Designing a minibinder against a Sphingomonas DM2 domain-containing protein

A phenylalanine stands out on one helix of the target, its ring met by side chains from two different helices of the binder. The target is a DM2 domain-containing protein from Sphingomonas, and the binder is a helical miniprotein of 66 residues.

Target sequence: MGEASLTISAVAVSPGKRHHKRRLSREETVATKKKAGAEEAAATQTKAGTGIHAAVQPSKELGVIVGNDALPRSEVISKVWGYIKSKNLQNPENKREILADADLQKVFGRDKCTMFEMNKYISQHLTKV

Starting binder: QPPVDPDERMEQSMFILFEAGPAGDREVEELIQSFAAKFSSEREREEFIRENRRAVRAYRAYLARQ

Structure prediction before any mutation:
């Protein structure tokens, strides 16, 4: 049974519900929700397996966007995505394509890329610490 | 409970793909499942899982060709 409609595609970050204490559902606190689904569940589920919270050192080029200090891999993605949205860098005809501004071009090595390419380029600009 | 914002879903999938490079199949599946648990609708959960499994397979094939 259990058939479901497709809700999301290649890139999304939203863990499930927390069956612990629903007192965490203080919905009005709000602002934190921008990463509630991603951050809370991601931190919980990945702390043991993937090293998602392992700090990485961004390159100088990537650091213009995410800062020069080592940070967790999850924060890299959150900061890059926040940058892309704040600068409106998604192609309006294809939101899975990113149109790089001058700073992102230094990371991508080109003026646009797909989600697959972007993840590869960002990974190439990170060093394990 | 409000549905997951489309932009938030996009960020979630970006993160799953980002980890699909260094992590093995089991770790990535656990990640997908943990994000999927955020959906209260079983239908939305299964679609999220199916979509991201497909995306991870495609991304890994892309990486293997690089």
């Amino acid at each position: 049974m259990g058939e479901a409609s497709l809700t999301i595609s290649a890139v999304a970050v939203s863990p499930g519900k927390r069956h612990h204490k629903r007192r965490l559902s203080r919905e009005e606190t709000v602002a934190t929700k921008k990463k509630a689904g991603a951050e809370e569940a991601a931190a919980t589920q990945t702390k043991a397996g993937t090293g998602i919270h392992a700090a990485v050192q961004p390159s100088k080029e990537l650091g213009v966007i995410v800062g020069n200090d080592a940070l967790p891999r999850s924060e890299v993605i959150s900061k890059v995505w926040g940058y892309i949205k704040s600068k409106n860098l998604q192609n309006p005809e294809n939101k899975r394509e990113i149109l790089a501004d001058a700073d992102l071009q230094k990371v991508f090595g080109r003026d646009k890329c797909t989600m697959f390419e972007m993840n590869k380029y960002i990974s190439q600009h990170l060093t394990k610490v | 409970q409000p549905p997951v914002d489309p932009d938030e879903r996009m960020e979630q999938s970006m993160f799953i793909l980002f980890e699909a490079g260094p992590a093995g199949d089991r770790e990535v599946e656990e990640l997908i499942q943990s994000f999927a648990a955020k959906f209260s609708s079983e239908r939305e959960r299964e679609e999220f899982i199916r979509e991201n499994r497909r995306a991870v397979r495609a991304y890994r094939a892309y990486l293997a060709r690089q």

That phenylalanine is target F116, and binder L17, A58, Y59 and Y62 gather around it. The binder's first helix also lies along target R73, I77, S78 and W81, while its third reaches target N119 and K120. All structures and effects on binding described here come from computation, and none has been measured. Each design is compared with the template, the best design so far, which is initially the starting binder.

1. Problem: What happens when E11R/E19Y replaces two glutamates on the binder's first helix? Solution: The design ranks worse. Binder R11 still touches target W81 but lacks the glutamate's hydrogen bond to target S78. Binder Y19 rests on target G51 and I52, giving up a salt bridge to target R73. Either lost polar contact could contribute.

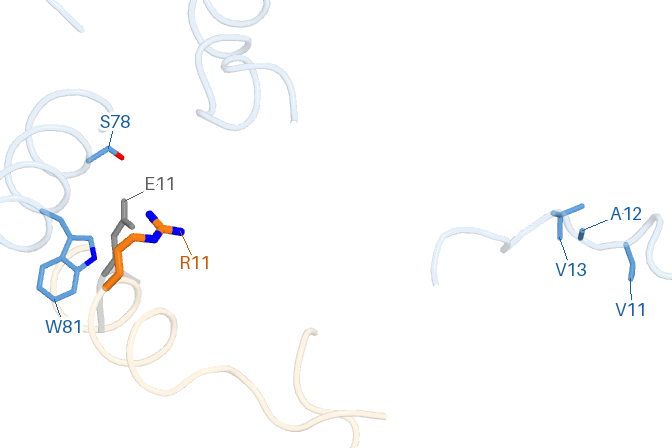
Binder change E11R, with the old side chain in gray, the new one in orange, and target residues including S78 and W81 in blue. Dashes in these pictures mark polar contacts in a single prediction; the text counts only contacts that most of the models share.

2. Problem: How does E19Y/Y62F fare, adding a tyrosine to the first helix and removing a hydroxyl from the third? Solution: It underperforms the template in silico. Binder position 19 again exchanges its salt bridge for contact with target I52. Binder F62 stays against target F116 and E117 but cannot hydrogen bond to target K120. The hydroxyl's own value is not isolated here.

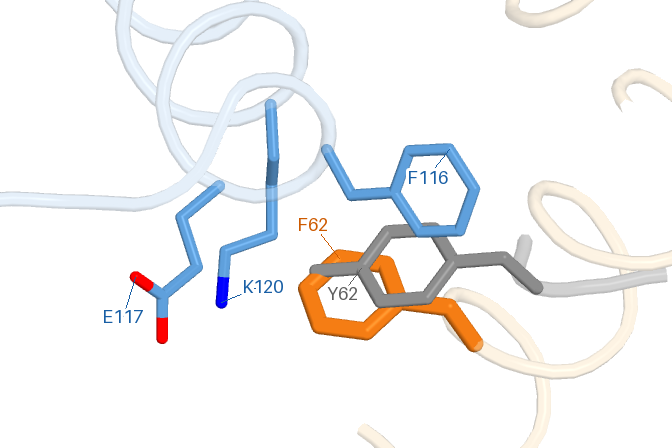
Binder change Y62F beside target F116, E117 and K120.

3. Problem: What follows from E11G/F48M, in the first and third helices? Solution: This design ranks far worse, and no reliable binding arrangement emerges. Glycine cannot reproduce binder E11's contacts with target S78 and W81, and it tends to destabilize helices. Binder F48 has no consistent target contact, though replacing it might disturb the binder's own fold.

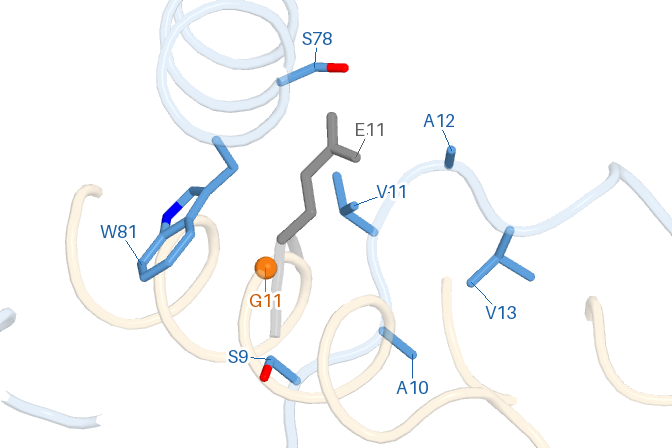
Binder change E11G with target S78, W81 and the stretch from S9 to V13.

4. Problem: Does E44L/Y59M, with both changes in the third helix, help or hurt? Solution: The pair ranks worse, and the binder sits differently on the target. Binder Y59 lies against target F116 and N119, whereas methionine keeps only F116. Binder position 44 stays off the interface, so the missing ring is the more visible suspect, though it is not tested alone.

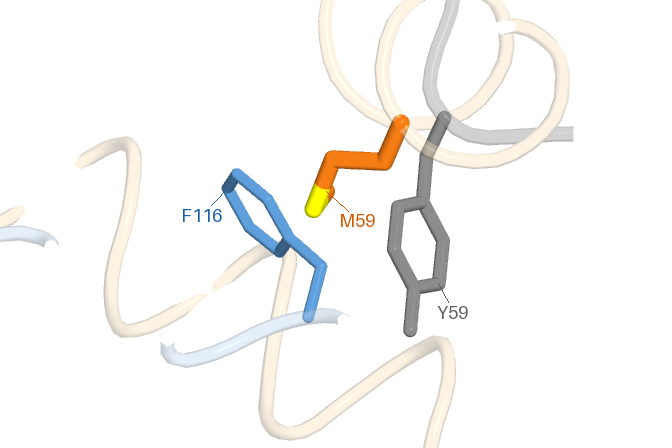
Binder change Y59M near target F116, with the old binder laid onto the new pose.

5. Problem: How does Q12F/N52Y, turning two amides into aromatic rings, compare with the template? Solution: It underperforms in silico. Binder F12 finds no lasting partner, while binder Y52 reaches target I8. The binder shifts, losing its A58 contact with target F116 and its Y62 hydrogen bond to target K120. Those losses may outweigh the new contact.

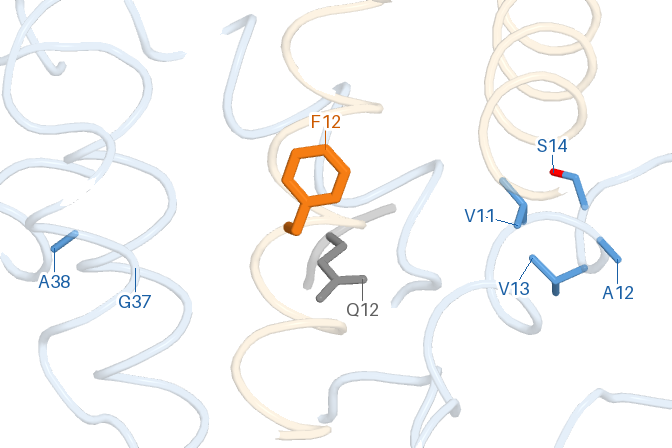
Binder change Q12F with target V11, A12, V13 and S14.

6. Problem: Where does R9K/F15D, on the first helix, leave the design? Solution: It ranks far worse, and the binder cannot be placed with confidence. In the template, binder F15 covers target S74 and I77. Aspartate would put a charge beside that nonpolar isoleucine, a likelier cause than the conservative change at binder position 9, which lies outside the interface.

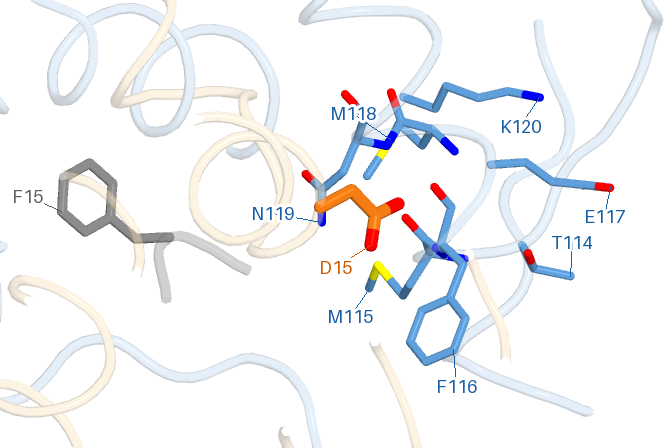
Binder change F15D laid onto the earlier design's pose, with target residues T114 through K120.

7. Problem: What does E19Y do by itself? Solution: The single change ranks worse. The salt bridge from binder E19 to target R73 gives way to tyrosine packing against the target loop at G51 and I52. In this template, a bulky ring on that loop apparently does not repay the lost charge pair. This change could account for some of the decline in designs 1 and 2.

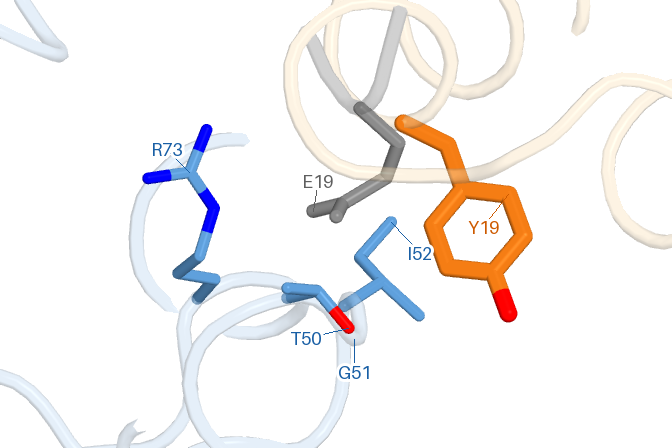
Binder change E19Y with target T50, G51, I52 and R73.

8. Problem: What is the effect of R43E, a charge reversal in the third helix? Solution: The design ranks about the same, and the change is not kept. Neither side chain engages the target consistently, which plausibly explains why either charge is tolerated despite a shift in the pose.

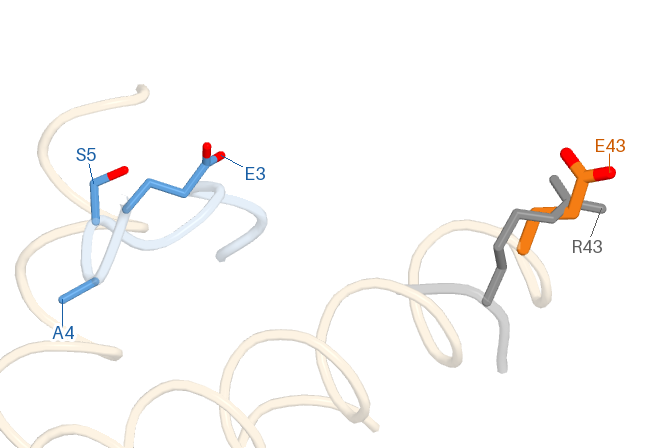
Binder change R43E with target E3, A4 and S5.

9. Problem: How does M14Y, in the middle of the first helix, perform? Solution: It underperforms the template in silico. Tyrosine keeps the methionine's contacts with target I77, W81, M115 and M118 and adds a hydrogen bond to target N119. However, the binder moves, and its Y62 loses the hydrogen bond to target K120. Flexible methionine may fit this hydrophobic patch better than a rigid ring.

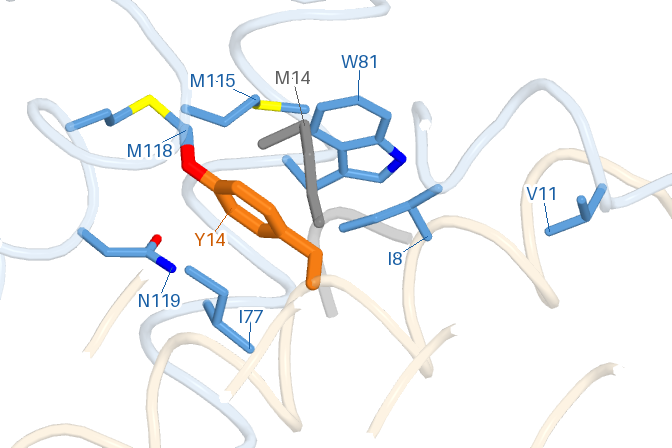
Binder change M14Y among target I77, W81, M115, M118 and N119.

10. Problem: What comes of Y62L, near the end of the third helix? Solution: The design ranks far worse and yields no dependable model of the complex. Binder Y62 spans target F116, E117 and K120 and hydrogen bonds to the lysine. Leucine has neither ring nor hydroxyl. Since design 2 retains a pose with phenylalanine here, the ring seems especially important.

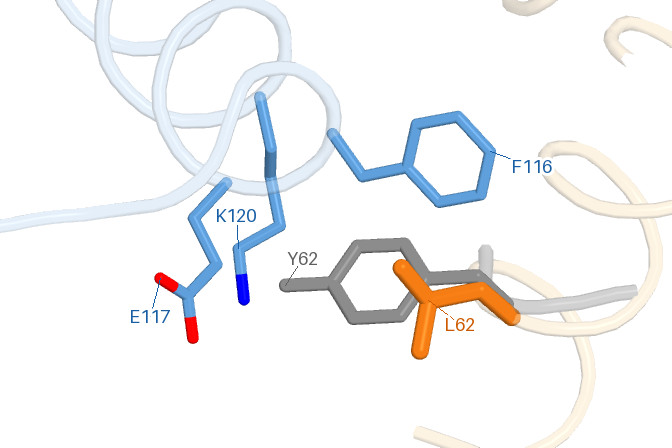
Binder change Y62L laid onto the earlier design's pose, beside target F116, E117 and K120.

11. Problem: How does I16M, exchanging one nonpolar side chain for another in the first helix, turn out? Solution: It ranks worse. The pose shifts, but neither residue has a persistent partner on the target, so the contacts do not explain the result.

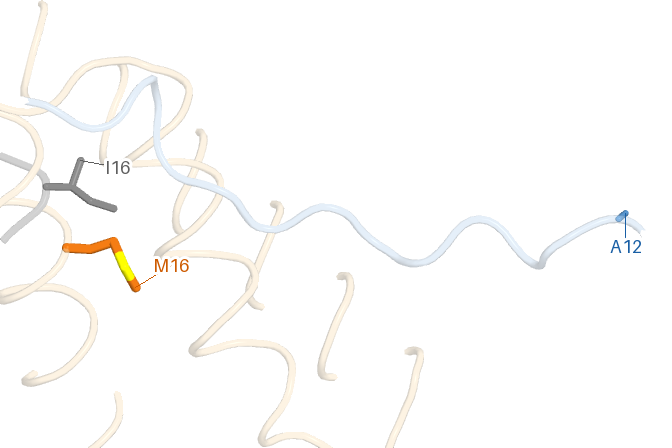
Binder change I16M with target A12.

12. Problem: What about L17E, one position further along? Solution: This design underperforms by a wide margin in silico, and its placement on the target is uncertain. Binder L17 is part of the nonpolar cover over target F116. Burying a carboxylate against that ring would cost it its surrounding water, probably with little in return.

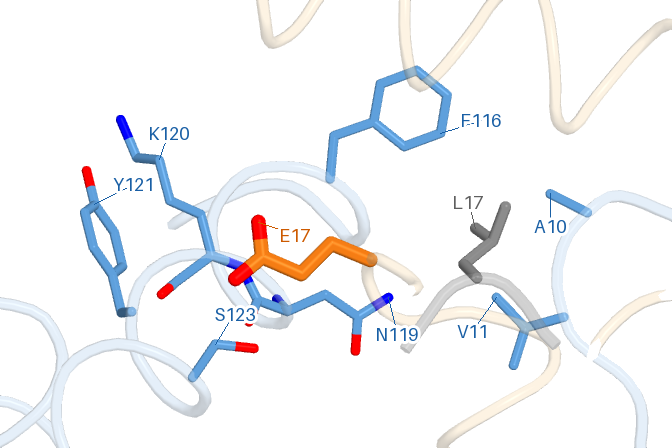
Binder change L17E laid onto the earlier design's pose, with target residues including F116, N119 and K120.

13. Problem: How does D5S/F18Q, in the opening loop and first helix, fare? Solution: It ranks far better and becomes the template. Binder F18 lies against target R73, I77, N119, I122, S123 and L126. Glutamine gives up I122, L126 and a backbone hydrogen bond with R73, but still packs against R73 and I77. It also hydrogen bonds to target S123 and to both the side chain and backbone of target N119. As the pose shifts, binder Y59 gains a hydrogen bond to the backbone of target K120, binder F15 reaches target R73, and binder M10 leaves target M115. Binder position 5 stays off the target, so an amide satisfying these polar groups is the likely explanation, although neither change is tested alone.

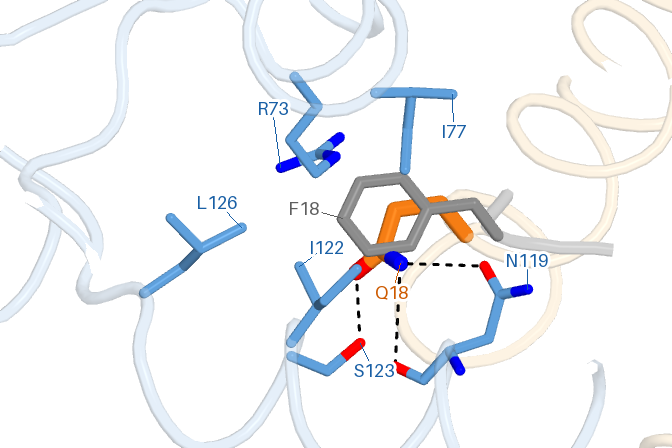
Binder change F18Q with target R73, I77, N119, I122, S123 and L126.

14. Problem: With D5S/F18Q carried forward, what does A55T do in the third helix? Solution: The design ranks worse. Alanine only grazes target F116, whereas threonine packs against it, and binder F15 gains contact with target I52. Added contact does not ensure a better fit: the branched threonine may crowd the site or suit the helix less well.

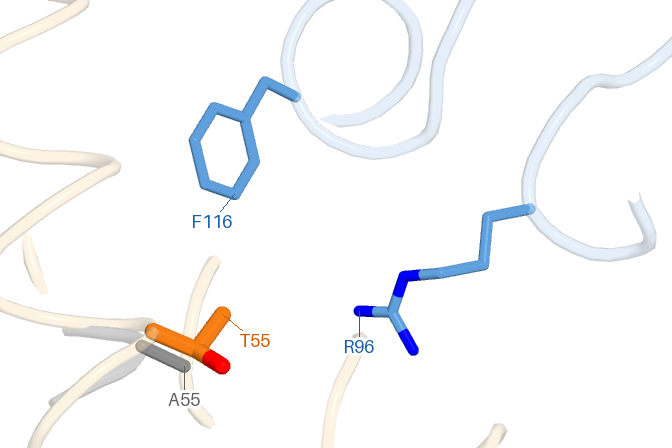
Binder change A55T with target R96 and F116.

15. Problem: Where does M10Y/Q18E, on the first helix, rank? Solution: Far worse than the template, with no trustworthy pose. Glutamate resembles binder Q18 in shape, but it is charged and lacks the amide's hydrogen bond donor, which could break the network with target N119 and S123. The larger binder Y10 might also fit poorly against target W81, so the blame cannot be assigned.

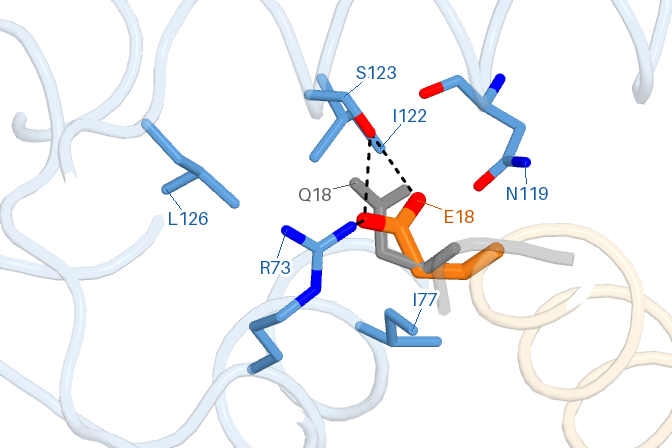
Binder change Q18E with target residues including R73, N119 and S123.

16. Problem: What results from E19V, toward the end of the first helix? Solution: It greatly outperforms the template in silico and replaces it. In the D5S/F18Q background, binder E19 already rests against target I52 instead of pairing with target R73. Valine keeps the I52 contact, and binder L31 now joins it. A compact nonpolar side chain probably suits this isoleucine better than a charged one. The earlier tyrosine is bulkier and displaces a salt bridge, which may explain the contrast.

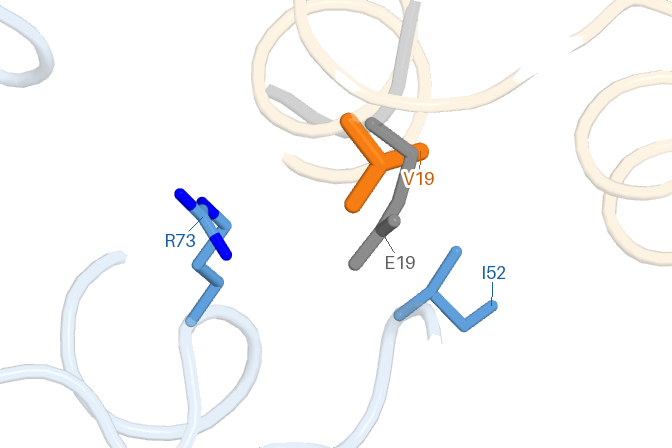
Binder change E19V near target I52 and R73, with the old binder laid onto the new pose.

17. Problem: On the template carrying D5S/F18Q/E19V, how does E11R/V19Y compare? Solution: It ranks far worse. Binder R11 keeps a hydrogen bond to target S78 and leans on target W81. Binder Y19 touches target I52 and R73 and hydrogen bonds to the I52 backbone. Meanwhile, binder E27 leaves target I52, and binder Q18 trades packing for a hydrogen bond with target R73. These contacts do not readily explain so large a drop, though tyrosine may crowd the loop.

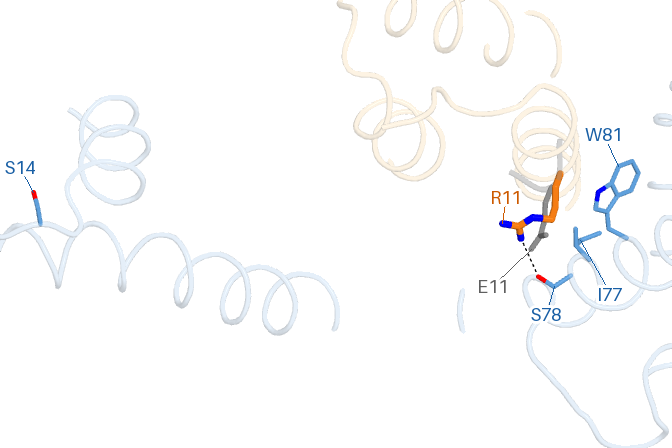
Binder change E11R with target S14, I77, S78 and W81.

The best design overall is design 16, which carries D5S/F18Q/E19V. It ranks far better than the starting binder, and its interface is predicted with confidence.

Final binder: QPPVSPDERMEQSMFILQVAGPAGDREVEELIQSFAAKFSSEREREEFIRENRRAVRAYRAYLARQ

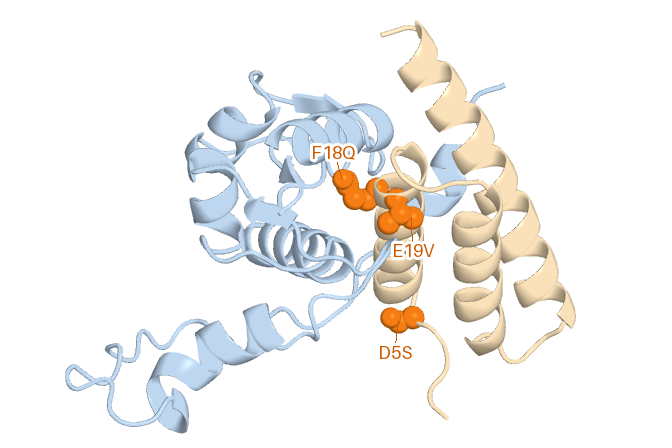
The whole final complex, with the target in pale blue, the binder in pale orange, and side chains that differ from the start as orange spheres.

The predictions favor a binder with a nonpolar center and well-matched polar groups around it. On the first helix, this means flexible M14 against target I77, W81, M115 and M118, aromatic F15 over target S74 and I77, and nonpolar L17 on target F116. On the third, binder Y59 and Y62 bring rings to target F116 and hydrogen bonds to target K120, while alanine is preferred to threonine at binder position 55.

Around that center, the best-ranked design has a neutral amide at binder position 18 for target N119 and S123, and a compact nonpolar residue at position 19 for target I52. Binder E11 hydrogen bonds to target S78, and binder D7 forms a salt bridge with target K85.

The predictions disfavor glutamate at binder position 17, leucine at 62, methionine at 16, and tyrosine at 14 or 19. Evidence from paired changes also cautions against acidic residues at 15 or 18 and against replacing binder E11 or Y59. Above all, they favor matching each side chain's size and polarity to its patch of the target over simply adding contacts.